Editing a minibinder against the DNA mimic protein DMP19

The binder covers a surface made of helices and a short loop on its target, a DNA mimic protein DMP19 C-terminal domain-containing protein from Opitutaceae. This surface includes a patch of small residues and a phenylalanine, along with several arginines and acidic side chains. All structures and outcomes here are computed rather than measured, so each effect on binding is at best a reasonable guess.

Target sequence: MNADLAMQRALDRLKRLGFAGLSEEEKTLAAIWHFESKVANAGFERYFKTVDGELARHAPAAFRAVEARTQAEIAEQANAVFGPGGVPTDPRLREQALRTLSDEARRTFDALERRYFESARDLEDRLARYLERHAPAAR

Starting binder, 82 residues: GVTVKDIFKEVLKYKGDEPQLREFKEAMWDLNEAYEGSDDYKEKLKALEKLADDAEKKAKDPDTKAVFAKIKEAVQKLMAQQ

This is the structural model for those sequences.
Amino acid sequence: MNADLAMQRALDRLKRLGFAGLSEEEKTLAAIWHFESKVANAGFERYFKTVDGELARHAPAAFRAVEARTQAEIAEQANAVFGPGGVPTDPRLREQALRTLSDEARRTFDALERRYFESARDLEDRLARYLERHAPAAR
Amino acid sequence: GVTVKDIFKEVLKYKGDEPQLREFKEAMWDLNEAYEGSDDYKEKLKALEKLADDAEKKAKDPDTKAVFAKIKEAVQKLMAQQ
């Protein structure tokens, strides 16, 4: 199964089973896909408005699993904007927090977005290696 | 080809007026929510092109003009792929 098919299957199973029903590999793929599809195209504010809270909470671990440590730090710092409780999993609470973002929080997201583009050159290669390590025969 | 990600990368190179950056980011949000290839997507691309063009014409600083020109060029390339 190639990377695109593995990603699509993970997203389909997320819809059917929810986050808790996914394997660790599926959680990793789904979290990174949501991060890429929103943060890289429209930034963190839109990402947090539209992502499942469980996937947002998982994004740092997902990037660590693919050895993308800089991206993991960026995701962790973005999540920390919500305070010590982390990203609210309740979408209404998350939306309320986003409506009340300070200018400082918005500037933090802007800086993290720029850092992401400066550092994200090898994510495709890291995902390919991750899938090779975790092919059906992987332990 | 040119992607939405390529355009956003160019937008993030603008480090000037925060309201202007916000306006670009909101246009990117609208574009990202539209279904690629739809009439709505094409309208969002045209709106983004106009925003970049207006910003380029308004800017006084040559380096700032160049940033907006690059955003406009990237948008025009993506529009041509539609």
């Amino acid at each position: 199964m190639n990377a695109d098919l593995a990603m699509q299957r993970a997203l389909d199973r997320l819809k059917r089973l929810g986050f808790a029903g996914l394997s660790e590999e599926e959680k990793t793929l789904a979290a990174i896909w949501h991060f890429e599809s929103k943060v890289a195209n429209a930034g963190f504010e839109r990402y947090f408005k539209t992502v499942d809270g469980e996937l947002a909470r998982h994004a740092p671990a997902a990037f660590r699993a693919v050895e993308a440590r800089t991206q993991a730090e960026i995701a962790e710092q973005a999540n920390a904007v919500f305070g010590p409780g982390g990203v609210p999993t309740d979408p209404r609470l998350r939306e309320q927090a986003l409506r009340t973002l300070s200018d400082e929080a918005r500037r933090t997201f802007d800086a993290l977005e720029r850092r992401y583009f400066e550092s994200a050159r090898d994510l495709e290669d890291r995902l390919a290696r991750y899938l090779e390590r975790h092919a059906p025969a992987a332990r | 080809g040119v992607t939405v990600k390529d355009i956003f990368k160019e937008v993030l190179k603008y480090k000037g007026d925060e309201p202007q950056l916000r306006e670009f980011k909101e246009a990117m949000w609208d574009l990202n929510e539209a279904y690629e290839g739809s009439d709505d997507y094409k309208e969002k691309l045209k709106a983004l092109e106009k925003l970049a063009d207006d910003a380029e014409k308004k800017a006084k600083d040559p380096d700032t003009k160049a940033v907006f020109a690059k955003i406009k060029e990237a948008v025009q390339k993506l529009m041509a792929q539609q």

At the start, the binder's first helix lays V4, K5, F8, K9 and L12 across the region around target N41 and F117. Y14 and K15, in the following loop, meet target R114. The second helix brings E18, R22, K25, W29, N32 and E33 against a largely charged area.

What happens when E33D shortens an acidic side chain on the binder's second helix? The edit is expected to help and is carried forward. E33 rests against target R46 and forms salt bridges with it and K38. D33 keeps only the bridge to R46, and binder K5 loses its bridge to target E36. These losses do not explain the gain.

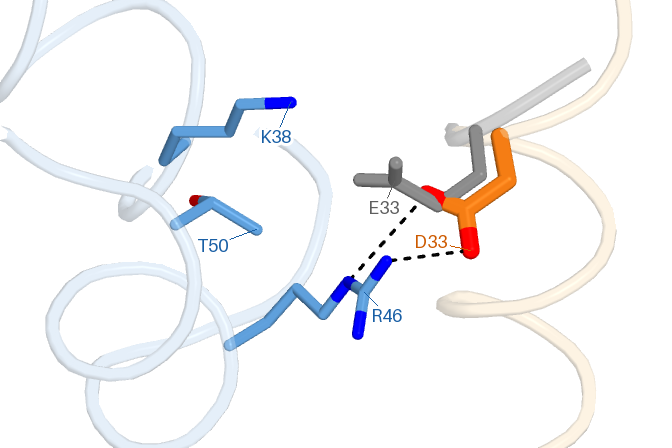
E33D beside target K38, R46 and T50, with the old side chain gray, the new one orange and target residues blue. Dashes in these pictures mark polar contacts in a single prediction; some don't hold up in repeat predictions, and the text doesn't count them.

How does E18G, which removes a side chain from the same helix, compare? The prediction is about level with the best design so far, so E18 stays. The glutamate lies against target R107 and pairs with its charge, but also sits near the like charge of target D103. Glycine has no steady contact, so losing an attraction and a repulsion together may roughly cancel.

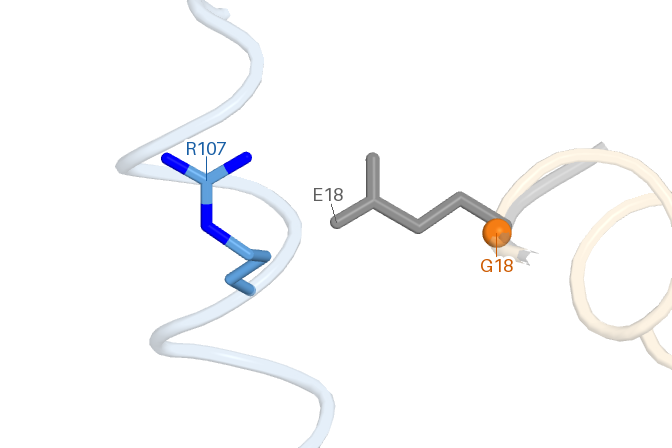
E18G beside target R107.

What does L12M do on the first helix? It comes out ahead in the prediction and is kept. Leucine touches target E113 and F117 and makes a backbone hydrogen bond to R114. Methionine preserves all this and also packs against D110 and R114, suggesting that its longer, flexible chain fits this target helix better. Elsewhere, binder N32 gains a hydrogen bond to the backbone of target N41 and loses contact with A42.

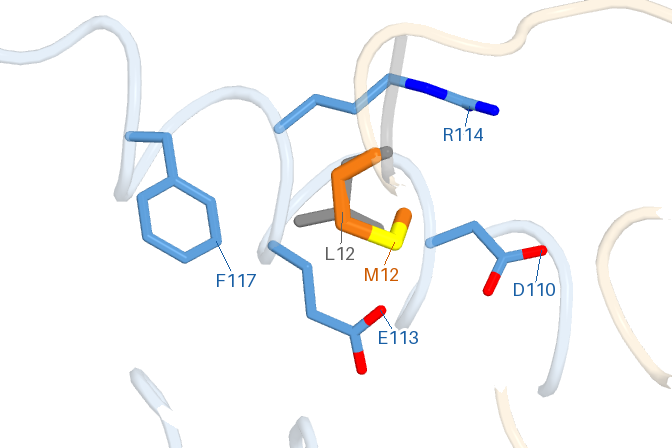
L12M among target D110, E113, R114 and F117.

What follows from shortening a residue on each helix with V4A and E18D? The pair is expected to hurt greatly and is dropped. Beforehand, V4 touches target N41 and E18 pairs with target R107. Afterward, the binder cannot be placed reliably. Shorter reach at either site could matter, but the two effects cannot be separated.

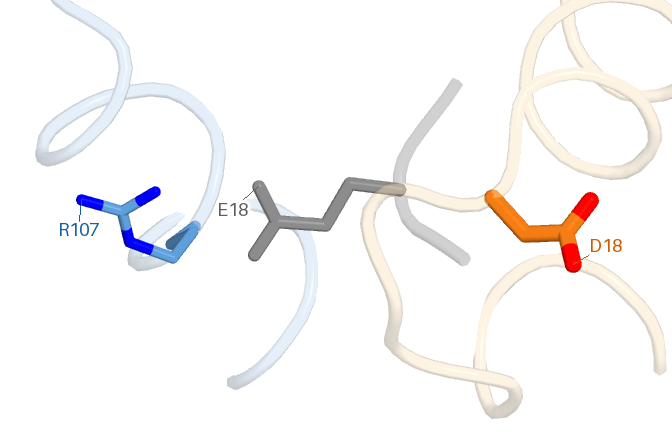
E18D beside target R107, with the variant laid onto the earlier design's pose.

How does the second helix respond to K25L? This design falls far behind in the prediction, and K25 stays. Lysine forms salt bridges with target D110 and E113, whereas the leucine variant has no dependable modelled position. A hydrophobic side chain probably leaves those acids facing the binder without a compensating charge.

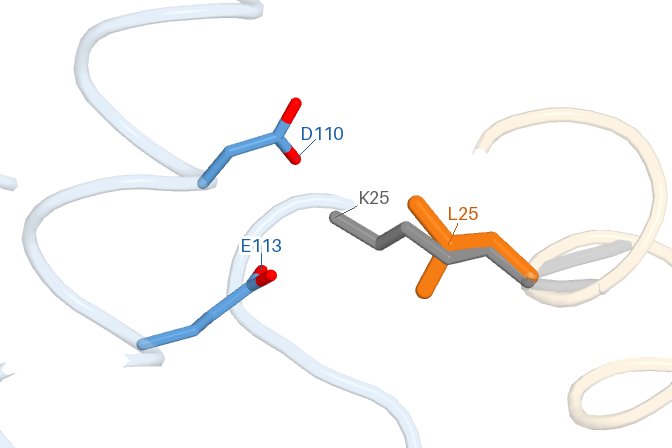
K25L near target D110 and E113, overlaid on the earlier pose.

What if F8H puts a polar ring on the first helix? Predicted binding is essentially unchanged, and F8 is retained. Phenylalanine lies over target A40, N41, A42, G43 and F117. Histidine still touches N41, A42 and F117, and hydrogen bonds to E113 and the backbone of V39 and A40, while binder V4 loses contact with N41. The new polar bonds may offset the reduced packing.

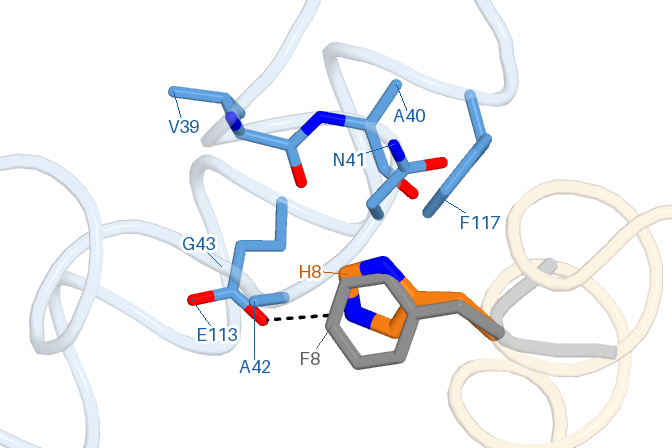
F8H among target V39, A40, N41, A42, G43, E113 and F117.

Where does D33W leave the design? It comes out behind in the prediction and is set aside. Tryptophan leans on target R46 where aspartate forms a salt bridge, and binder N32 trades its bond to the backbone of target N41 for contact with A42. The bulky ring may disturb the neighboring fit.

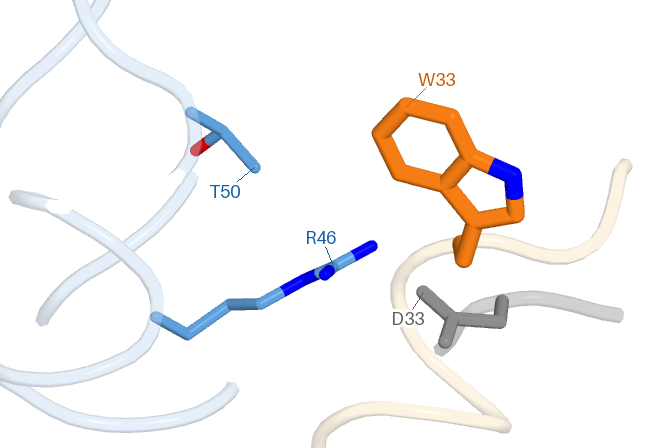
D33W beside target R46 and T50.

And what about D33T, a small neutral residue at that position? It is expected to make little difference, so D33 remains. Threonine only grazes target R46, and binder K5 loses its backbone hydrogen bond to target N41. The salt bridge thus seems dispensable, which points to bulk as the likelier trouble with tryptophan.

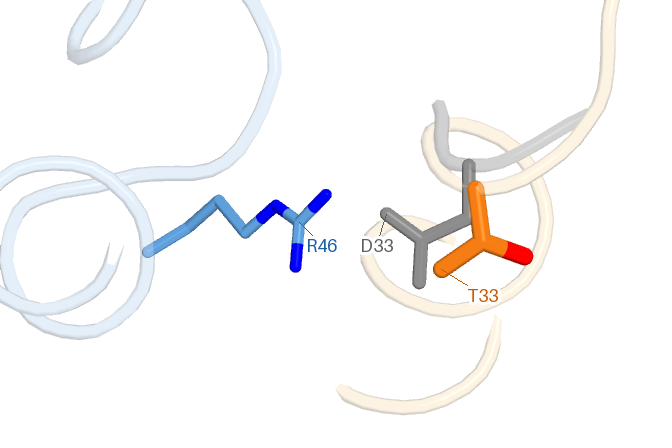
D33T beside target R46.

What is the effect of F8Q, which exchanges a ring for an amide? A large loss of binding is predicted, and the edit is discarded. Phenylalanine covers the target patch from A40 to G43 and touches F117, but with glutamine no trustworthy arrangement emerges. Since histidine is tolerated, the flat ring probably matters more than strict hydrophobicity.

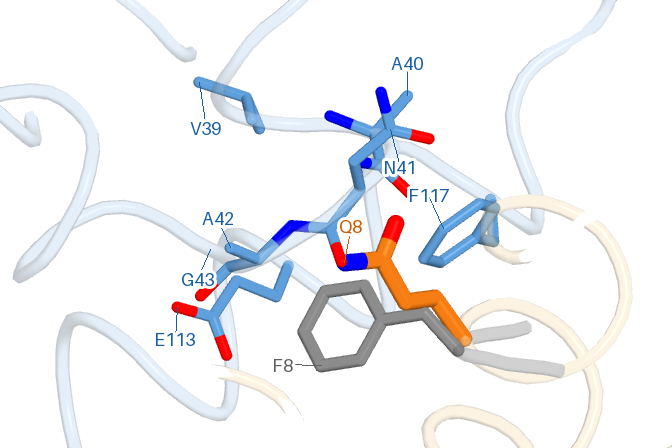
F8Q near target V39 to G43, E113 and F117, overlaid on the earlier pose.

How does the binder's loop fare with Y14W and K15W? The design comes out far behind in the prediction, and neither edit is kept. Y14 makes a backbone hydrogen bond to target R114, which W14 scarcely reaches. W15 rests on R114 as lysine does. The lost bond or a crowded loop could be responsible, and neither edit can be blamed alone.

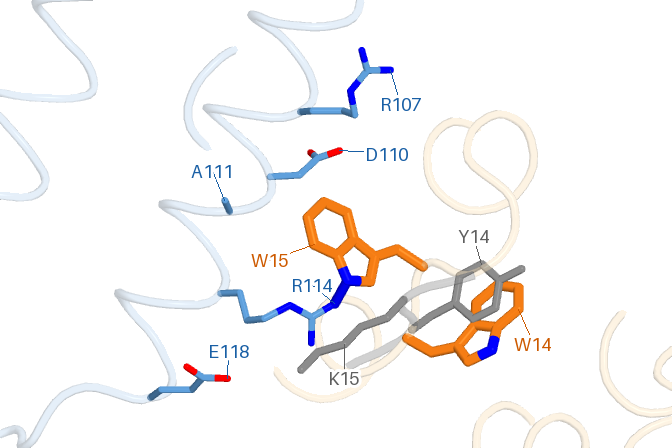
Y14W and K15W near target R107, D110, A111, R114 and E118.

What does N32K bring to the second helix? It is expected to hurt badly and is rejected. Asparagine hydrogen bonds to the backbone of target N41, while the lysine variant's placement is uncertain. Target K38 and R46 are nearby, making repulsion between positive charges a plausible cause.

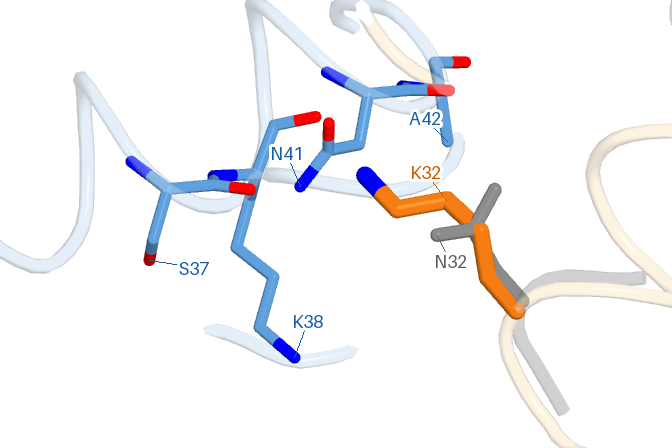
N32K near target S37, K38, N41 and A42, overlaid on the earlier pose.

What results from combining K9L with E18D? The prediction puts this far behind the best design so far, which stands. L9 touches target F117 as lysine does, and D18 keeps the salt bridge to target R107 but no longer packs against it. Binder K5 regains its bridge to target E36, and binder N32 loses its bond to the N41 backbone. These modest shifts hardly explain so large a drop. E18D now appears in two poorly scoring pairs, which makes it a suspect without isolating it.

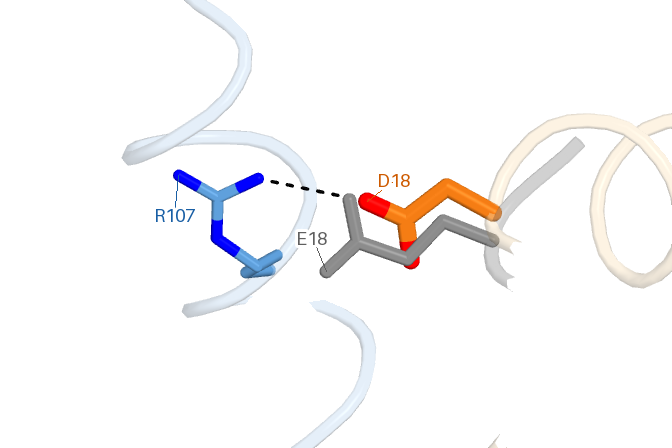
E18D beside target R107.

How do E18I and M28I, both on the second helix, play out? Together they are expected to hurt, and both are dropped. I18 loses the glutamate's hold on target R107, while position 28 only brushes target N41 before and after. On the first helix, V4 leaves N41, and K5 packs against N41 but loses its hydrogen bond there and its contact with target F117. The binder may sit differently because of either edit.

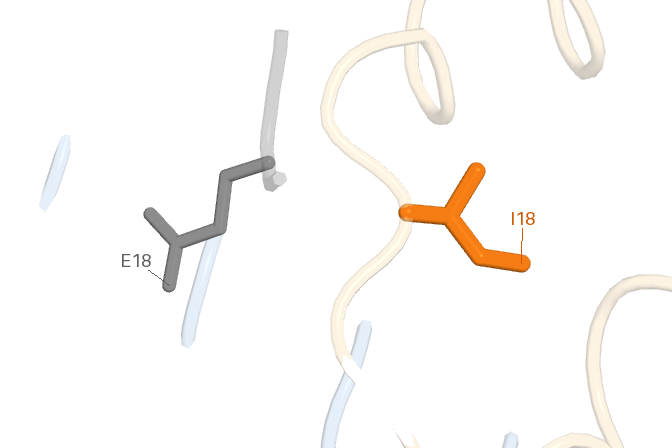
E18I with the old binder laid onto the new pose and no target residue close enough to draw.

What happens with K9A on the first helix and N32D on the second? This design comes out ahead in the prediction, and both edits are carried forward. Alanine still touches target F117. In place of asparagine's bond to the backbone of target N41, D32 forms salt bridges with K38 and R46 and rests against A42. Charge pairing is an attractive explanation that agrees with N32K, although K9A may contribute too.

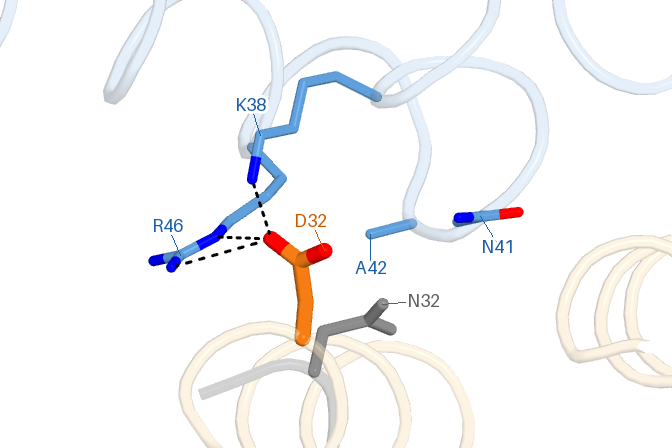
N32D among target K38, N41, A42 and R46.

From there, what does D32Y do? It is expected to hurt severely, so D32 stays. Aspartate engages target K38, R46 and A42, whereas the tyrosine variant cannot be positioned with confidence. A large neutral ring cannot form those salt bridges and may also crowd the site.

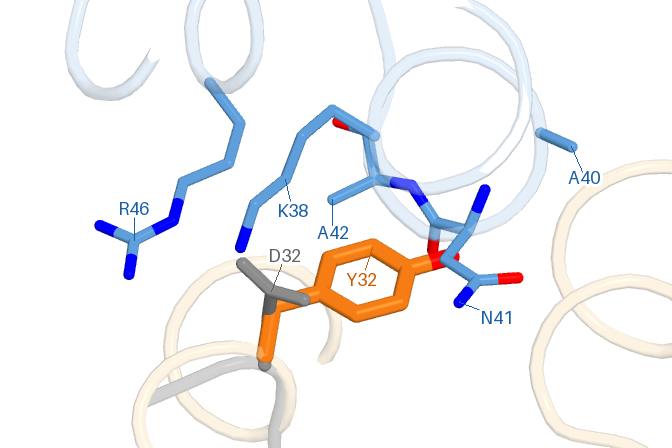
D32Y near target K38, A40, N41, A42 and R46, overlaid on the earlier pose.

What comes of R22P together with D32R? The pair lands far behind in the prediction and is discarded. Beforehand, binder R22 pairs with target E45 and lies against R106 despite their like charges, and D32 pairs with target K38 and R46. The variant yields no reliable complex. Proline could distort the helix and arginine could repel the basic patch, but their shares are unknown.

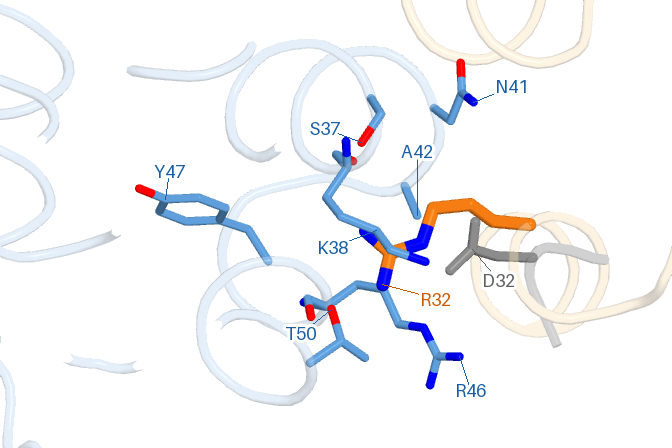
D32R near target residues including K38, N41, A42 and R46, overlaid on the earlier pose.

How does K15R affect the loop? The predicted result is about even, and K15 stays. Both side chains rest on target R114. Arginine adds a salt bridge to target E118 but brings its charge close to R114, so the effects may balance.

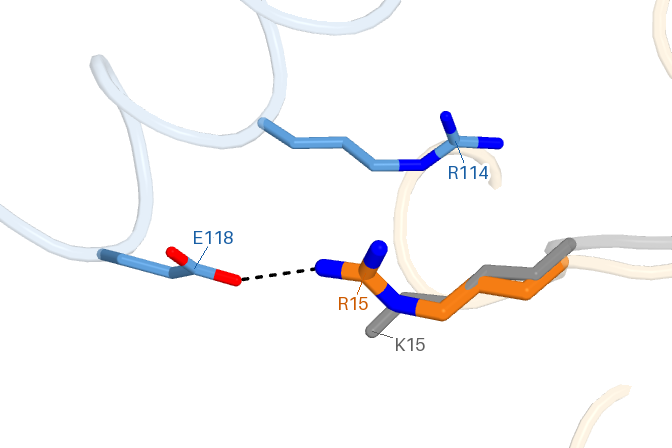
K15R beside target R114 and E118.

What if D33E restores the original glutamate? No appreciable change is predicted, and D33 is retained. E33 touches target R46 without the salt bridge that aspartate makes. Aspartate's earlier advantage does not reappear, perhaps because binder D32 now pairs with both K38 and R46.

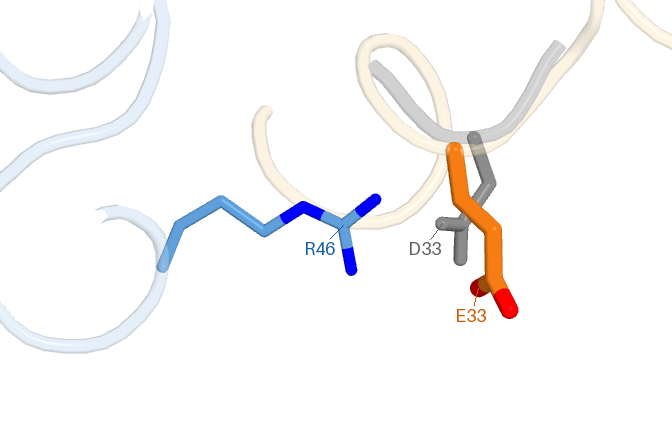
D33E beside target R46.

The best design overall carries K9A, L12M, N32D and E33D. It comes out far ahead of the start in the prediction, with a confidently modelled interface.

Final sequence: GVTVKDIFAEVMKYKGDEPQLREFKEAMWDLDDAYEGSDDYKEKLKALEKLADDAEKKAKDPDTKAVFAKIKEAVQKLMAQQ

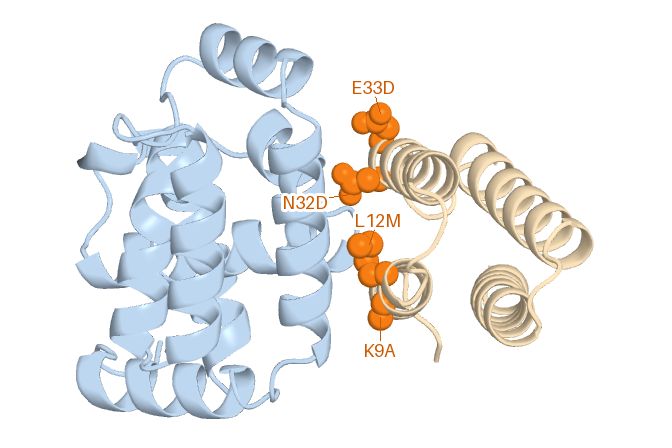
The final complex, with the target pale blue, the binder pale orange and side chains that differ from the start as orange spheres.

On the binder's first helix, the predictions favor a ring at position 8, phenylalanine or histidine, against target N41, A42 and F117. They prefer methionine to leucine at 12, where it reaches target D110, E113, R114 and F117, and alanine suffices at 9. On the second helix, they favor lysine at 25 for target D110 and E113, and aspartate at 32 for target K38 and R46. Binder V4, Y14, R22 and W29 also sit in the modelled interface, though no edit tests any of them alone.

The predictions allow more freedom elsewhere, accepting lysine or arginine at 15, glutamate or glycine at 18, and aspartate, threonine or, beside D32, glutamate at 33. They disfavor glutamine at 8, leucine at 25, positive or bulky residues at 32, tryptophan at 33 and paired tryptophans in the loop. Overall, they favor close packing around target F117, with opposite charges facing the target's acidic and basic patches.